Mutating a nanobody against Drosophila CG17486

The target is the glutamine amidotransferase type-2 domain of CG17486, an asparagine synthetase domain-containing protein from Drosophila melanogaster.

Target sequence: CGIFCSVVNNVPLNSFNISSALKVILKNRGPDVQDEVVIDYCFGKILFAGFVLWQQGESVQKQPVVEDDFIFLFNGDIYNTSKPEYMSDTTWIAERLAECRCKEQNILKILKRLEGPHCLIIYDKREQILYFSRDALGRNSLLIERICNGFQLLSTSHFEDKKISLELPPLGLFRVKLN

Starting nanobody, numbered sequentially rather than by an antibody scheme: QVQLVESGGGLVQAGGSLRLSCAVSGRTDYVLMYGWFRQAPGKEREFVAGIRRAGGKTYVADSAKGRFTISRDNAKNSVYLQMDSLKPEDTALYYCAASNLFISLKYFPEENVVYWGQGTQVTVSS

All structures and binding changes here are computed predictions, not measurements.

The variant with isoleucine in place of binder Leu101 and serine in place of Lys106, both in CDR3, is predicted to engage the target much less strongly than the starting design. Leu101 only grazes target Ser59, Val60 and Gln61, and Lys106 brushes target Asp68. Such light contacts hardly explain why the candidate finds no reliable pose. The starting design remains the current lead.

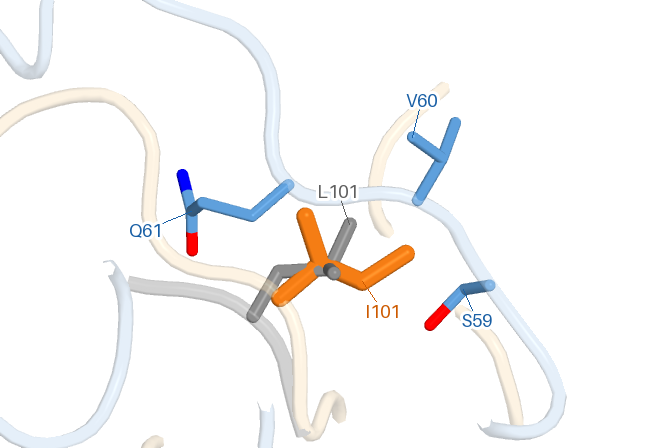
Isoleucine in place of Leu101, overlaid on the earlier pose near target Ser59, Val60 and Gln61, with the old side chain gray, the new orange and target residues blue. The close-ups each come from a single predicted structure, whose polar contacts are dashed; some don't hold up in repeat predictions, and the text doesn't count them.

With serine in place of Leu32 (CDR1), arginine in place of Ala54 (CDR2) and asparagine in place of Leu101, the complex shows improved predicted binding. Position 32 trades packing against target Thr91 for a hydrogen bond to target Glu95. Position 54 adds a salt bridge to its contact with target Glu99, despite the like charge of target Arg96 nearby. Asn101 hydrogen-bonds to the target's Ser59 and Val60 backbone. Any of these polar pairings could contribute, and all three mutations enter the current lead.

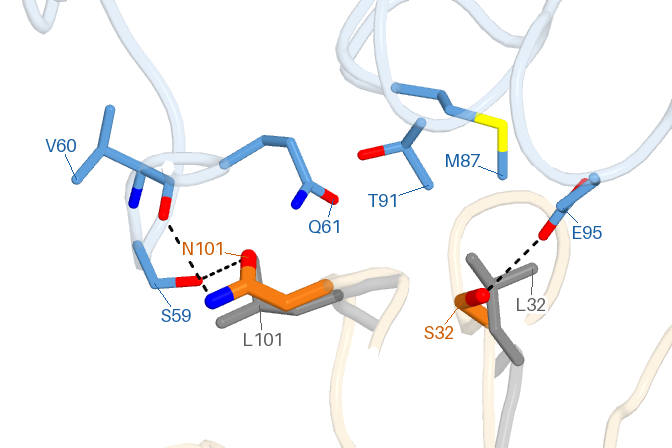
Asparagine in place of Leu101 and serine in place of Leu32, near target Ser59, Val60 and Glu95.

With glutamine in place of Arg54 and phenylalanine in place of Ser104 (CDR3), the interface is expected to become much weaker. No dependable pose emerges. Glutamine cannot keep the salt bridge to target Glu99, and phenylalanine may suit the acidic surroundings poorly, where serine skims target Glu67 and Asp68.

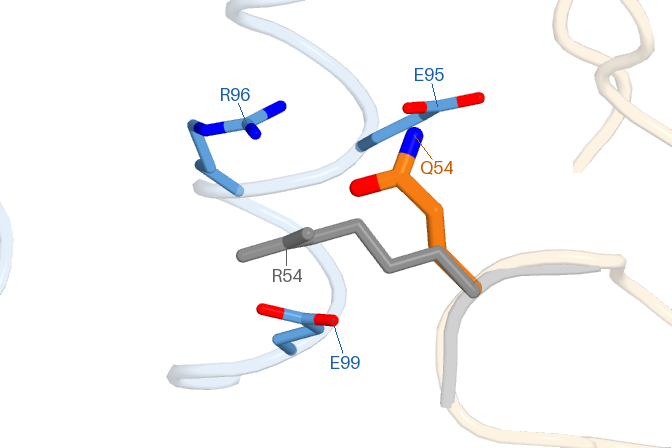
Glutamine in place of Arg54, overlaid on the earlier pose near target Glu95, Arg96 and Glu99.

Putting lysine in place of Arg53 (CDR2) and tryptophan in place of Phe102 (CDR3) weakens modelled binding. Lysine loses arginine's salt bridge to target Glu95. Tryptophan keeps most of phenylalanine's packing and hydrogen-bonds to target Glu67, but binder Lys57 loses its bridge to that residue and binder Ser32 its hydrogen bond. Either mutation could be responsible.

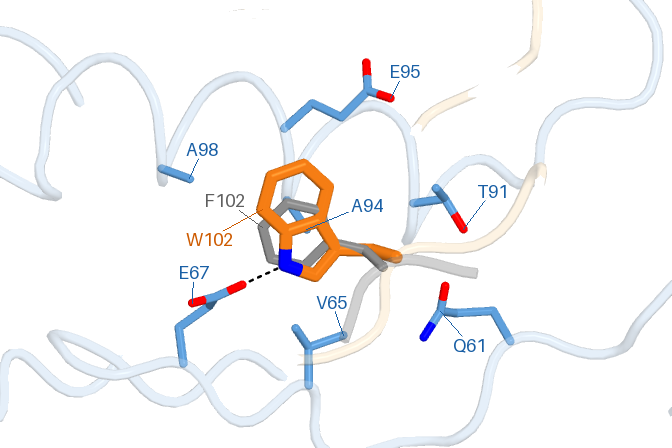
Tryptophan in place of Phe102, among target Val65, Glu67, Ala94 and Ala98.

Next come glutamine in place of Lys57 (CDR2), arginine in place of Asn100 (CDR3) and isoleucine in place of Lys106, giving a much looser predicted binder. Its placement is uncertain. The mutations remove the charge that bridges target Glu67 and Asp68, a second charge nearby, and the amide bonded to target Ser59.

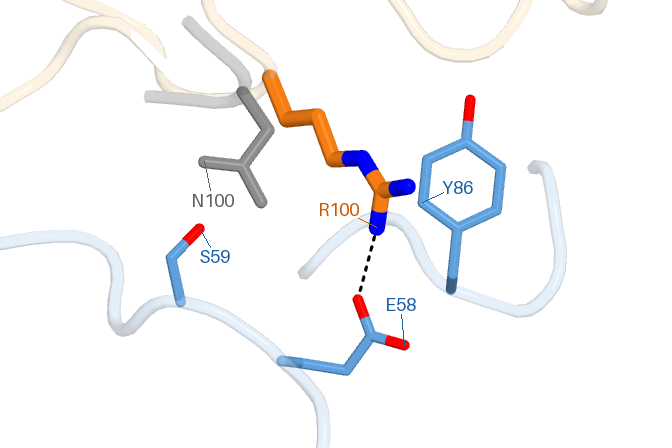
Arginine in place of Asn100, near target Glu58, Ser59 and Tyr86.

The variant with arginine in place of Tyr30 (CDR1) and asparagine in place of Phe102 is predicted to engage much less strongly than the current lead. Tyr30 hydrogen-bonds to target Glu58 and rests against target Met87, while Phe102 nestles among the target's Val65, Glu67, Thr91, Ala94, Glu95 and Ala98. A small amide probably cannot replace that ring, and the candidate has no settled pose.

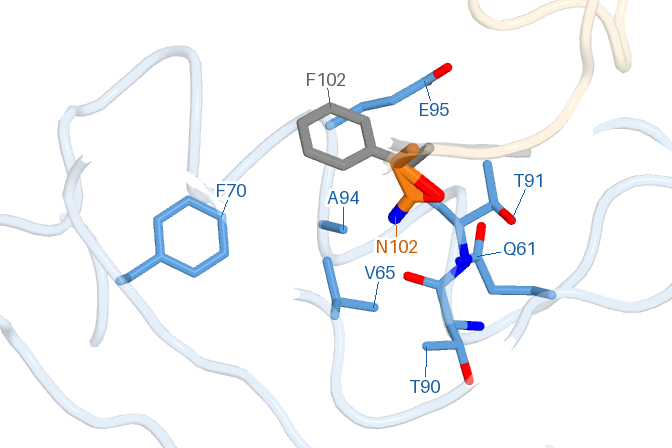
Asparagine in place of Phe102, overlaid on the earlier pose near target Val65, Phe70 and Ala94.

With histidine in place of Arg27 (CDR1), alanine in place of Arg53 and histidine in place of Arg54, the complex shows impaired computed binding. Position 27 gives up only a faint touch on target Tyr86, but the salt bridges to target Glu95 and Glu99 vanish, as do hydrogen bonds to target Glu95 and Ser59. His54 lies against target Met87 and Glu95, which apparently does not compensate.

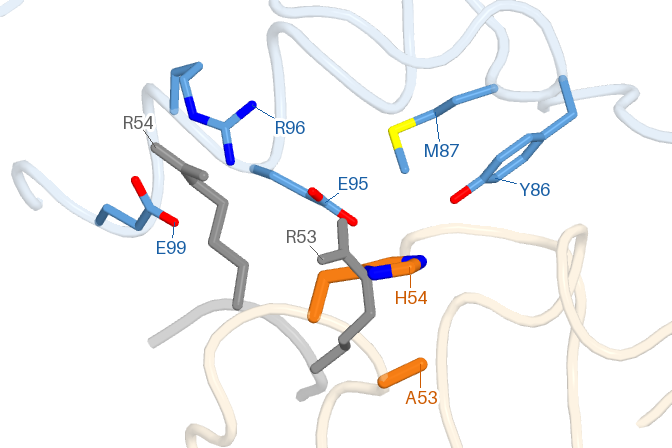
Histidine in place of Arg54 and alanine in place of Arg53, near target Met87, Glu95 and Glu99.

With histidine in place of Tyr30 and aspartate in place of Ser32, the interface is expected to become much weaker. No convincing pose forms. Serine hydrogen-bonds to target Glu95, which would probably repel aspartate, though replacing the tyrosine may also matter.

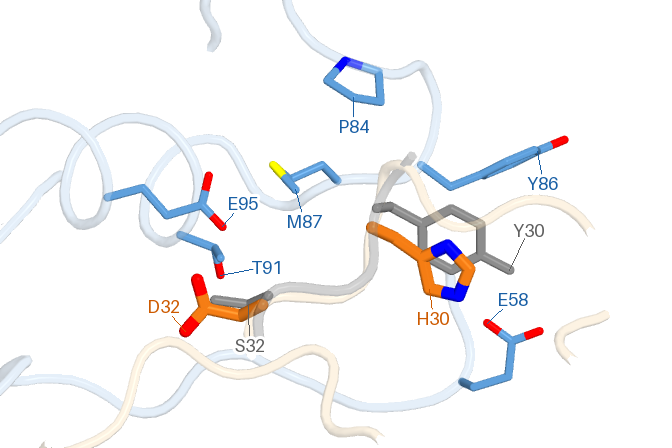
Histidine in place of Tyr30 and aspartate in place of Ser32, overlaid on the earlier pose near target Glu58, Met87 and Glu95.

Putting asparagine in place of Ser104 and arginine in place of Lys106 strengthens predicted binding. Both old residues scarcely reach target Asp68, whereas Asn104 hydrogen-bonds to it and Arg106 forms a salt bridge. Longer side chains bearing more donors plausibly meet the carboxylate better. This candidate becomes the current lead.

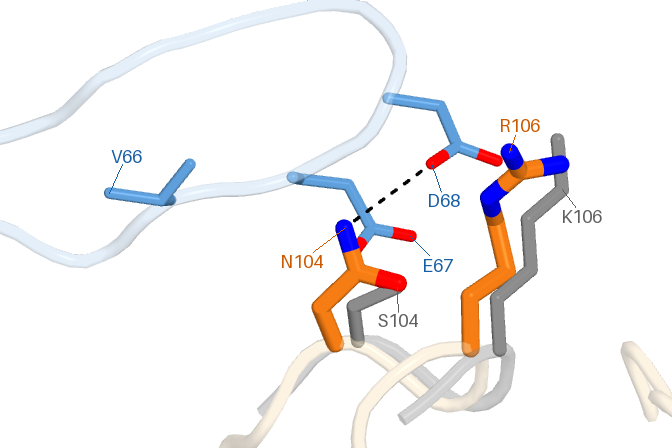
Asparagine in place of Ser104 and arginine in place of Lys106, near target Val66, Glu67 and Asp68.

Next come lysine in place of Arg27 and phenylalanine in place of Arg106, giving a much looser predicted binder. It cannot be placed reliably. Since Arg27 merely brushes target Tyr86, losing the bridge from Arg106 to target Asp68 seems the likelier cause.

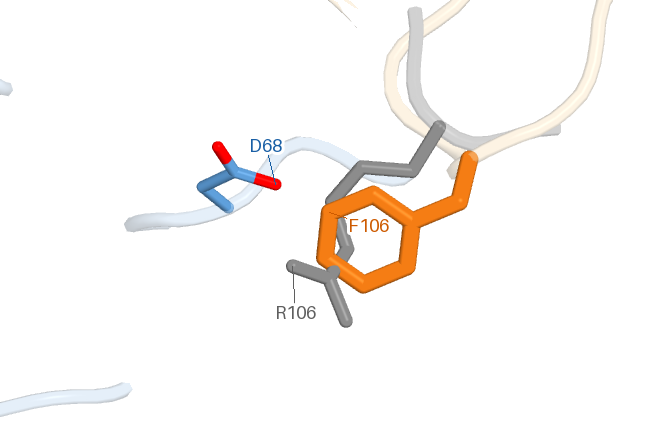
Phenylalanine in place of Arg106, near target Asp68.

The variant with isoleucine in place of Asp29 (CDR1), phenylalanine in place of Asn101 and methionine in place of Asn112 (CDR3) is predicted to engage much less strongly. In the current lead, Asp29 rests on target Pro84 and Asn112 grazes target Lys62. Phenylalanine cannot make the side-chain hydrogen bonds of asparagine, which may help explain why no clear pose survives.

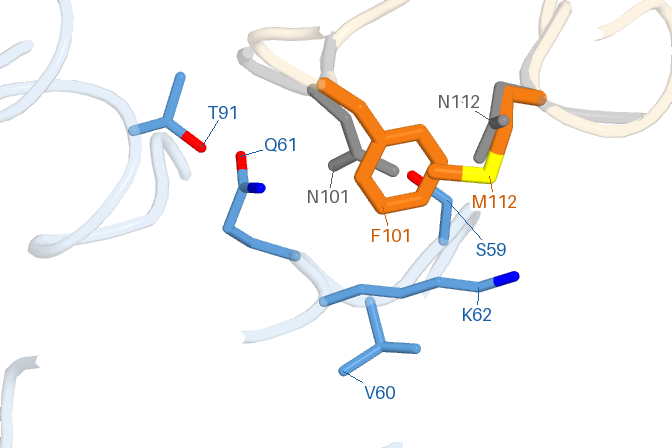
Phenylalanine in place of Asn101 and methionine in place of Asn112, overlaid on the earlier pose near target Ser59, Val60 and Lys62.

With leucine in place of Tyr30 and histidine in place of Val114 (CDR3), the complex shows improved modelled binding. Position 30 keeps target Met87 and exchanges target Pro84 for Tyr86, His114 sits closer against target Ser59, and binder Arg27 gains a hydrogen bond to the backbone of target Glu85. These gains apparently outweigh lost hydrogen bonds to target Glu58 and Ser59. Both mutations are carried forward.

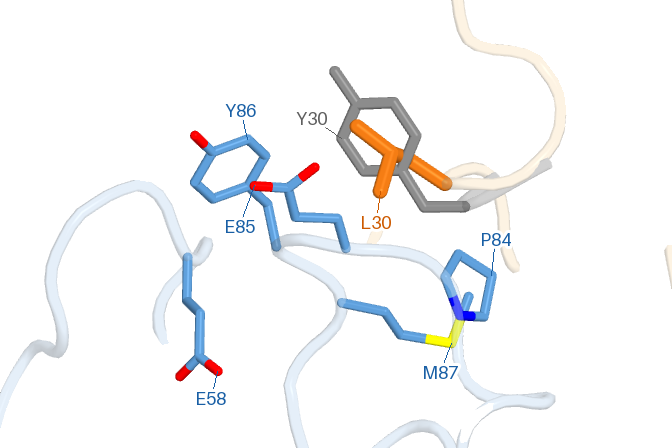
Leucine in place of Tyr30, near target Glu58, Tyr86 and Met87.

With leucine in place of Asp29, serine in place of Asn100 and lysine in place of Asn104, the interface is expected to become much weaker. Asp29 touches target Pro84, Asn100 now makes little contact, and Asn104 hydrogen-bonds to target Glu67 and Asp68. Lysine's charge should suit those acids, but its length may not; without a trustworthy pose, the cause stays open.

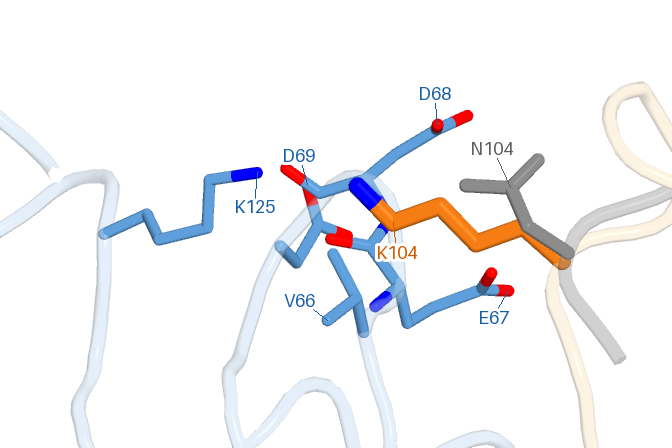
Lysine in place of Asn104, overlaid on the earlier pose near target Glu67, Asp68 and Lys125.

Putting serine in place of Pro109 (CDR3) and aspartate in place of Asn112 strengthens computed binding. Direct contacts explain little: before and after, position 109 has no lasting contact and position 112 only skims target Lys62. Attraction to that lysine may help, as may the restored bond from binder Asn101 to target Ser59. This candidate becomes the current lead.

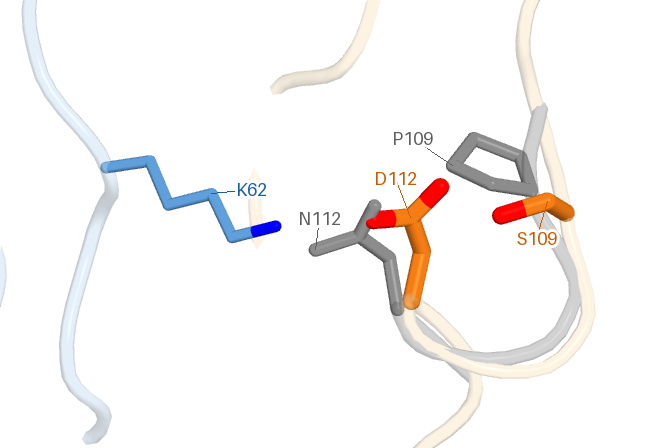
Aspartate in place of Asn112 and serine in place of Pro109, with target Lys62.

Next come alanine in place of Val31 (CDR1) and leucine in place of Asn101, giving a looser predicted binder. Position 31 hardly meets the target either way. Leucine leans on target Ser59 but forfeits the hydrogen bonds to it and to target Val60, a likely cost. Binder Arg27 also loses its bond to target Glu85.

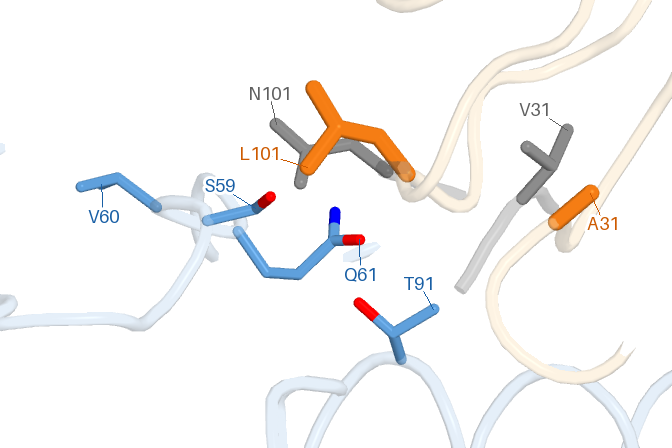
Leucine in place of Asn101 and alanine in place of Val31, with target Ser59, Val60 and Gln61.

The variant with glutamate in place of Asp29 and serine in place of Glu111 (CDR3) is predicted to engage about as strongly as the current lead, which stays. Position 29 still rests on target Pro84. Position 111 loses its salt bridge to target Lys62, suggesting that this pairing is dispensable.

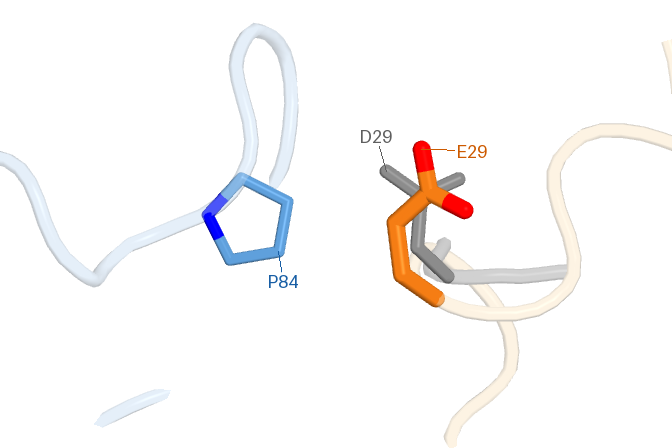
Glutamate in place of Asp29, near target Pro84.

With serine in place of Asp29 and asparagine in place of Ser32, the complex shows greatly impaired predicted binding. The respective contacts with target Pro84 and Glu95 persist, and only the bond from binder Arg27 to target Glu85 disappears. The contacts do not explain so large a drop.

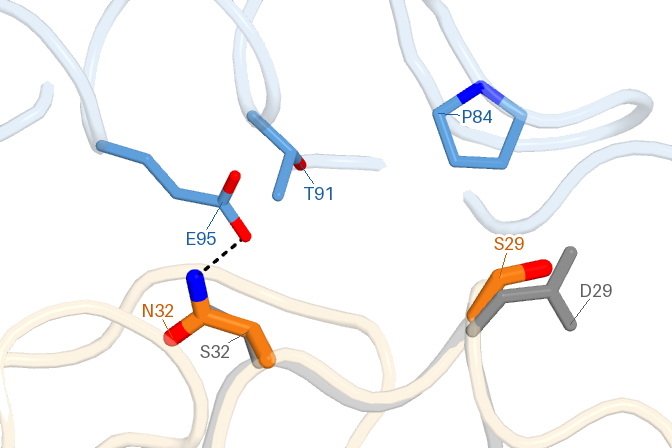
Asparagine in place of Ser32 and serine in place of Asp29, near target Pro84, Thr91 and Glu95.

With tyrosine in place of Leu30 and proline in place of Asn100, the interface is expected to stay about as strong. Position 100 remains marginal, and position 30 keeps target Met87 but releases Tyr86. Binder Arg27 trades its hydrogen bond for packing on target Tyr86, while binder Tyr115 regains a bond to target Glu58, so the changes may cancel. Neither mutation is kept.

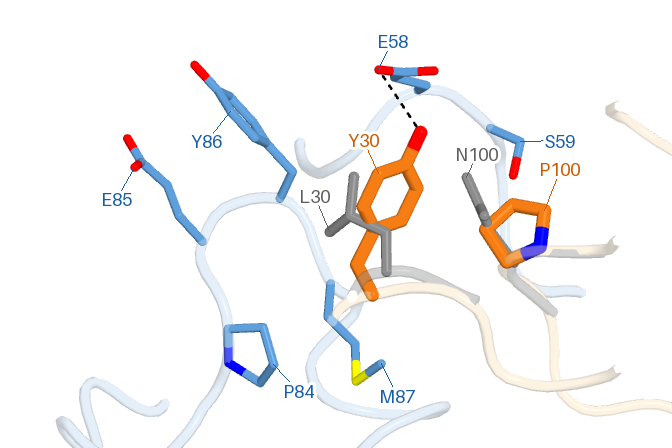
Tyrosine in place of Leu30 and proline in place of Asn100, near target Ser59, Tyr86 and Met87.

The best design carries Leu30, Ser32, Arg54, Asn101, Asn104, Arg106, Ser109, Asp112 and His114. It is predicted to bind far better than the start, through a confidently modelled interface.

Final sequence: QVQLVESGGGLVQAGGSLRLSCAVSGRTDLVSMYGWFRQAPGKEREFVAGIRRRGGKTYVADSAKGRFTISRDNAKNSVYLQMDSLKPEDTALYYCAASNNFINLRYFSEEDVHYWGQGTQVTVSS

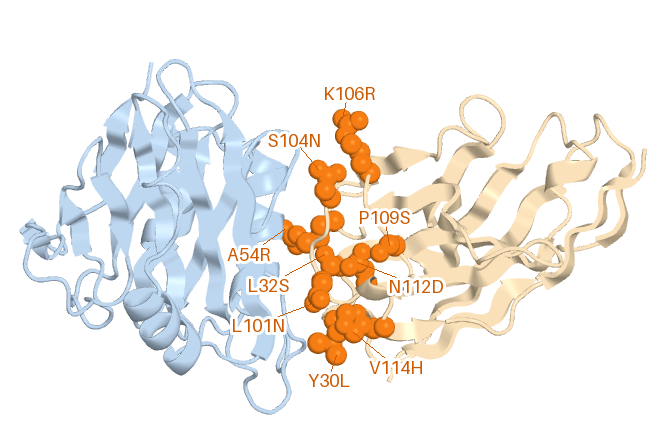
The final complex, with the target pale blue, the binder pale orange and side chains that differ from the start as orange spheres.

The predictions favor a binder that packs Phe102 against the target's Val65, Ala94 and Ala98 and meets the surrounding acids with positive charges and hydrogen-bond donors. Binder Arg52, Lys57, Asn104 and Arg106 serve the target's Glu67 and Asp68 patch, while binder Ser32 and Arg54 serve its helical Glu95 and Glu99. Along the target's loops, they favor binder Asn101 bonding to target Ser59 and Val60, and leucine or tyrosine at binder position 30 against target Met87.

The predictions disfavor stripping positive charge from the acid-facing positions, putting an acid beside target Glu95, making binder position 102 small and polar, or placing hydrophobic side chains at binder positions 101, 104 and 106. Because every candidate combines mutations, each of these preferences is an inference.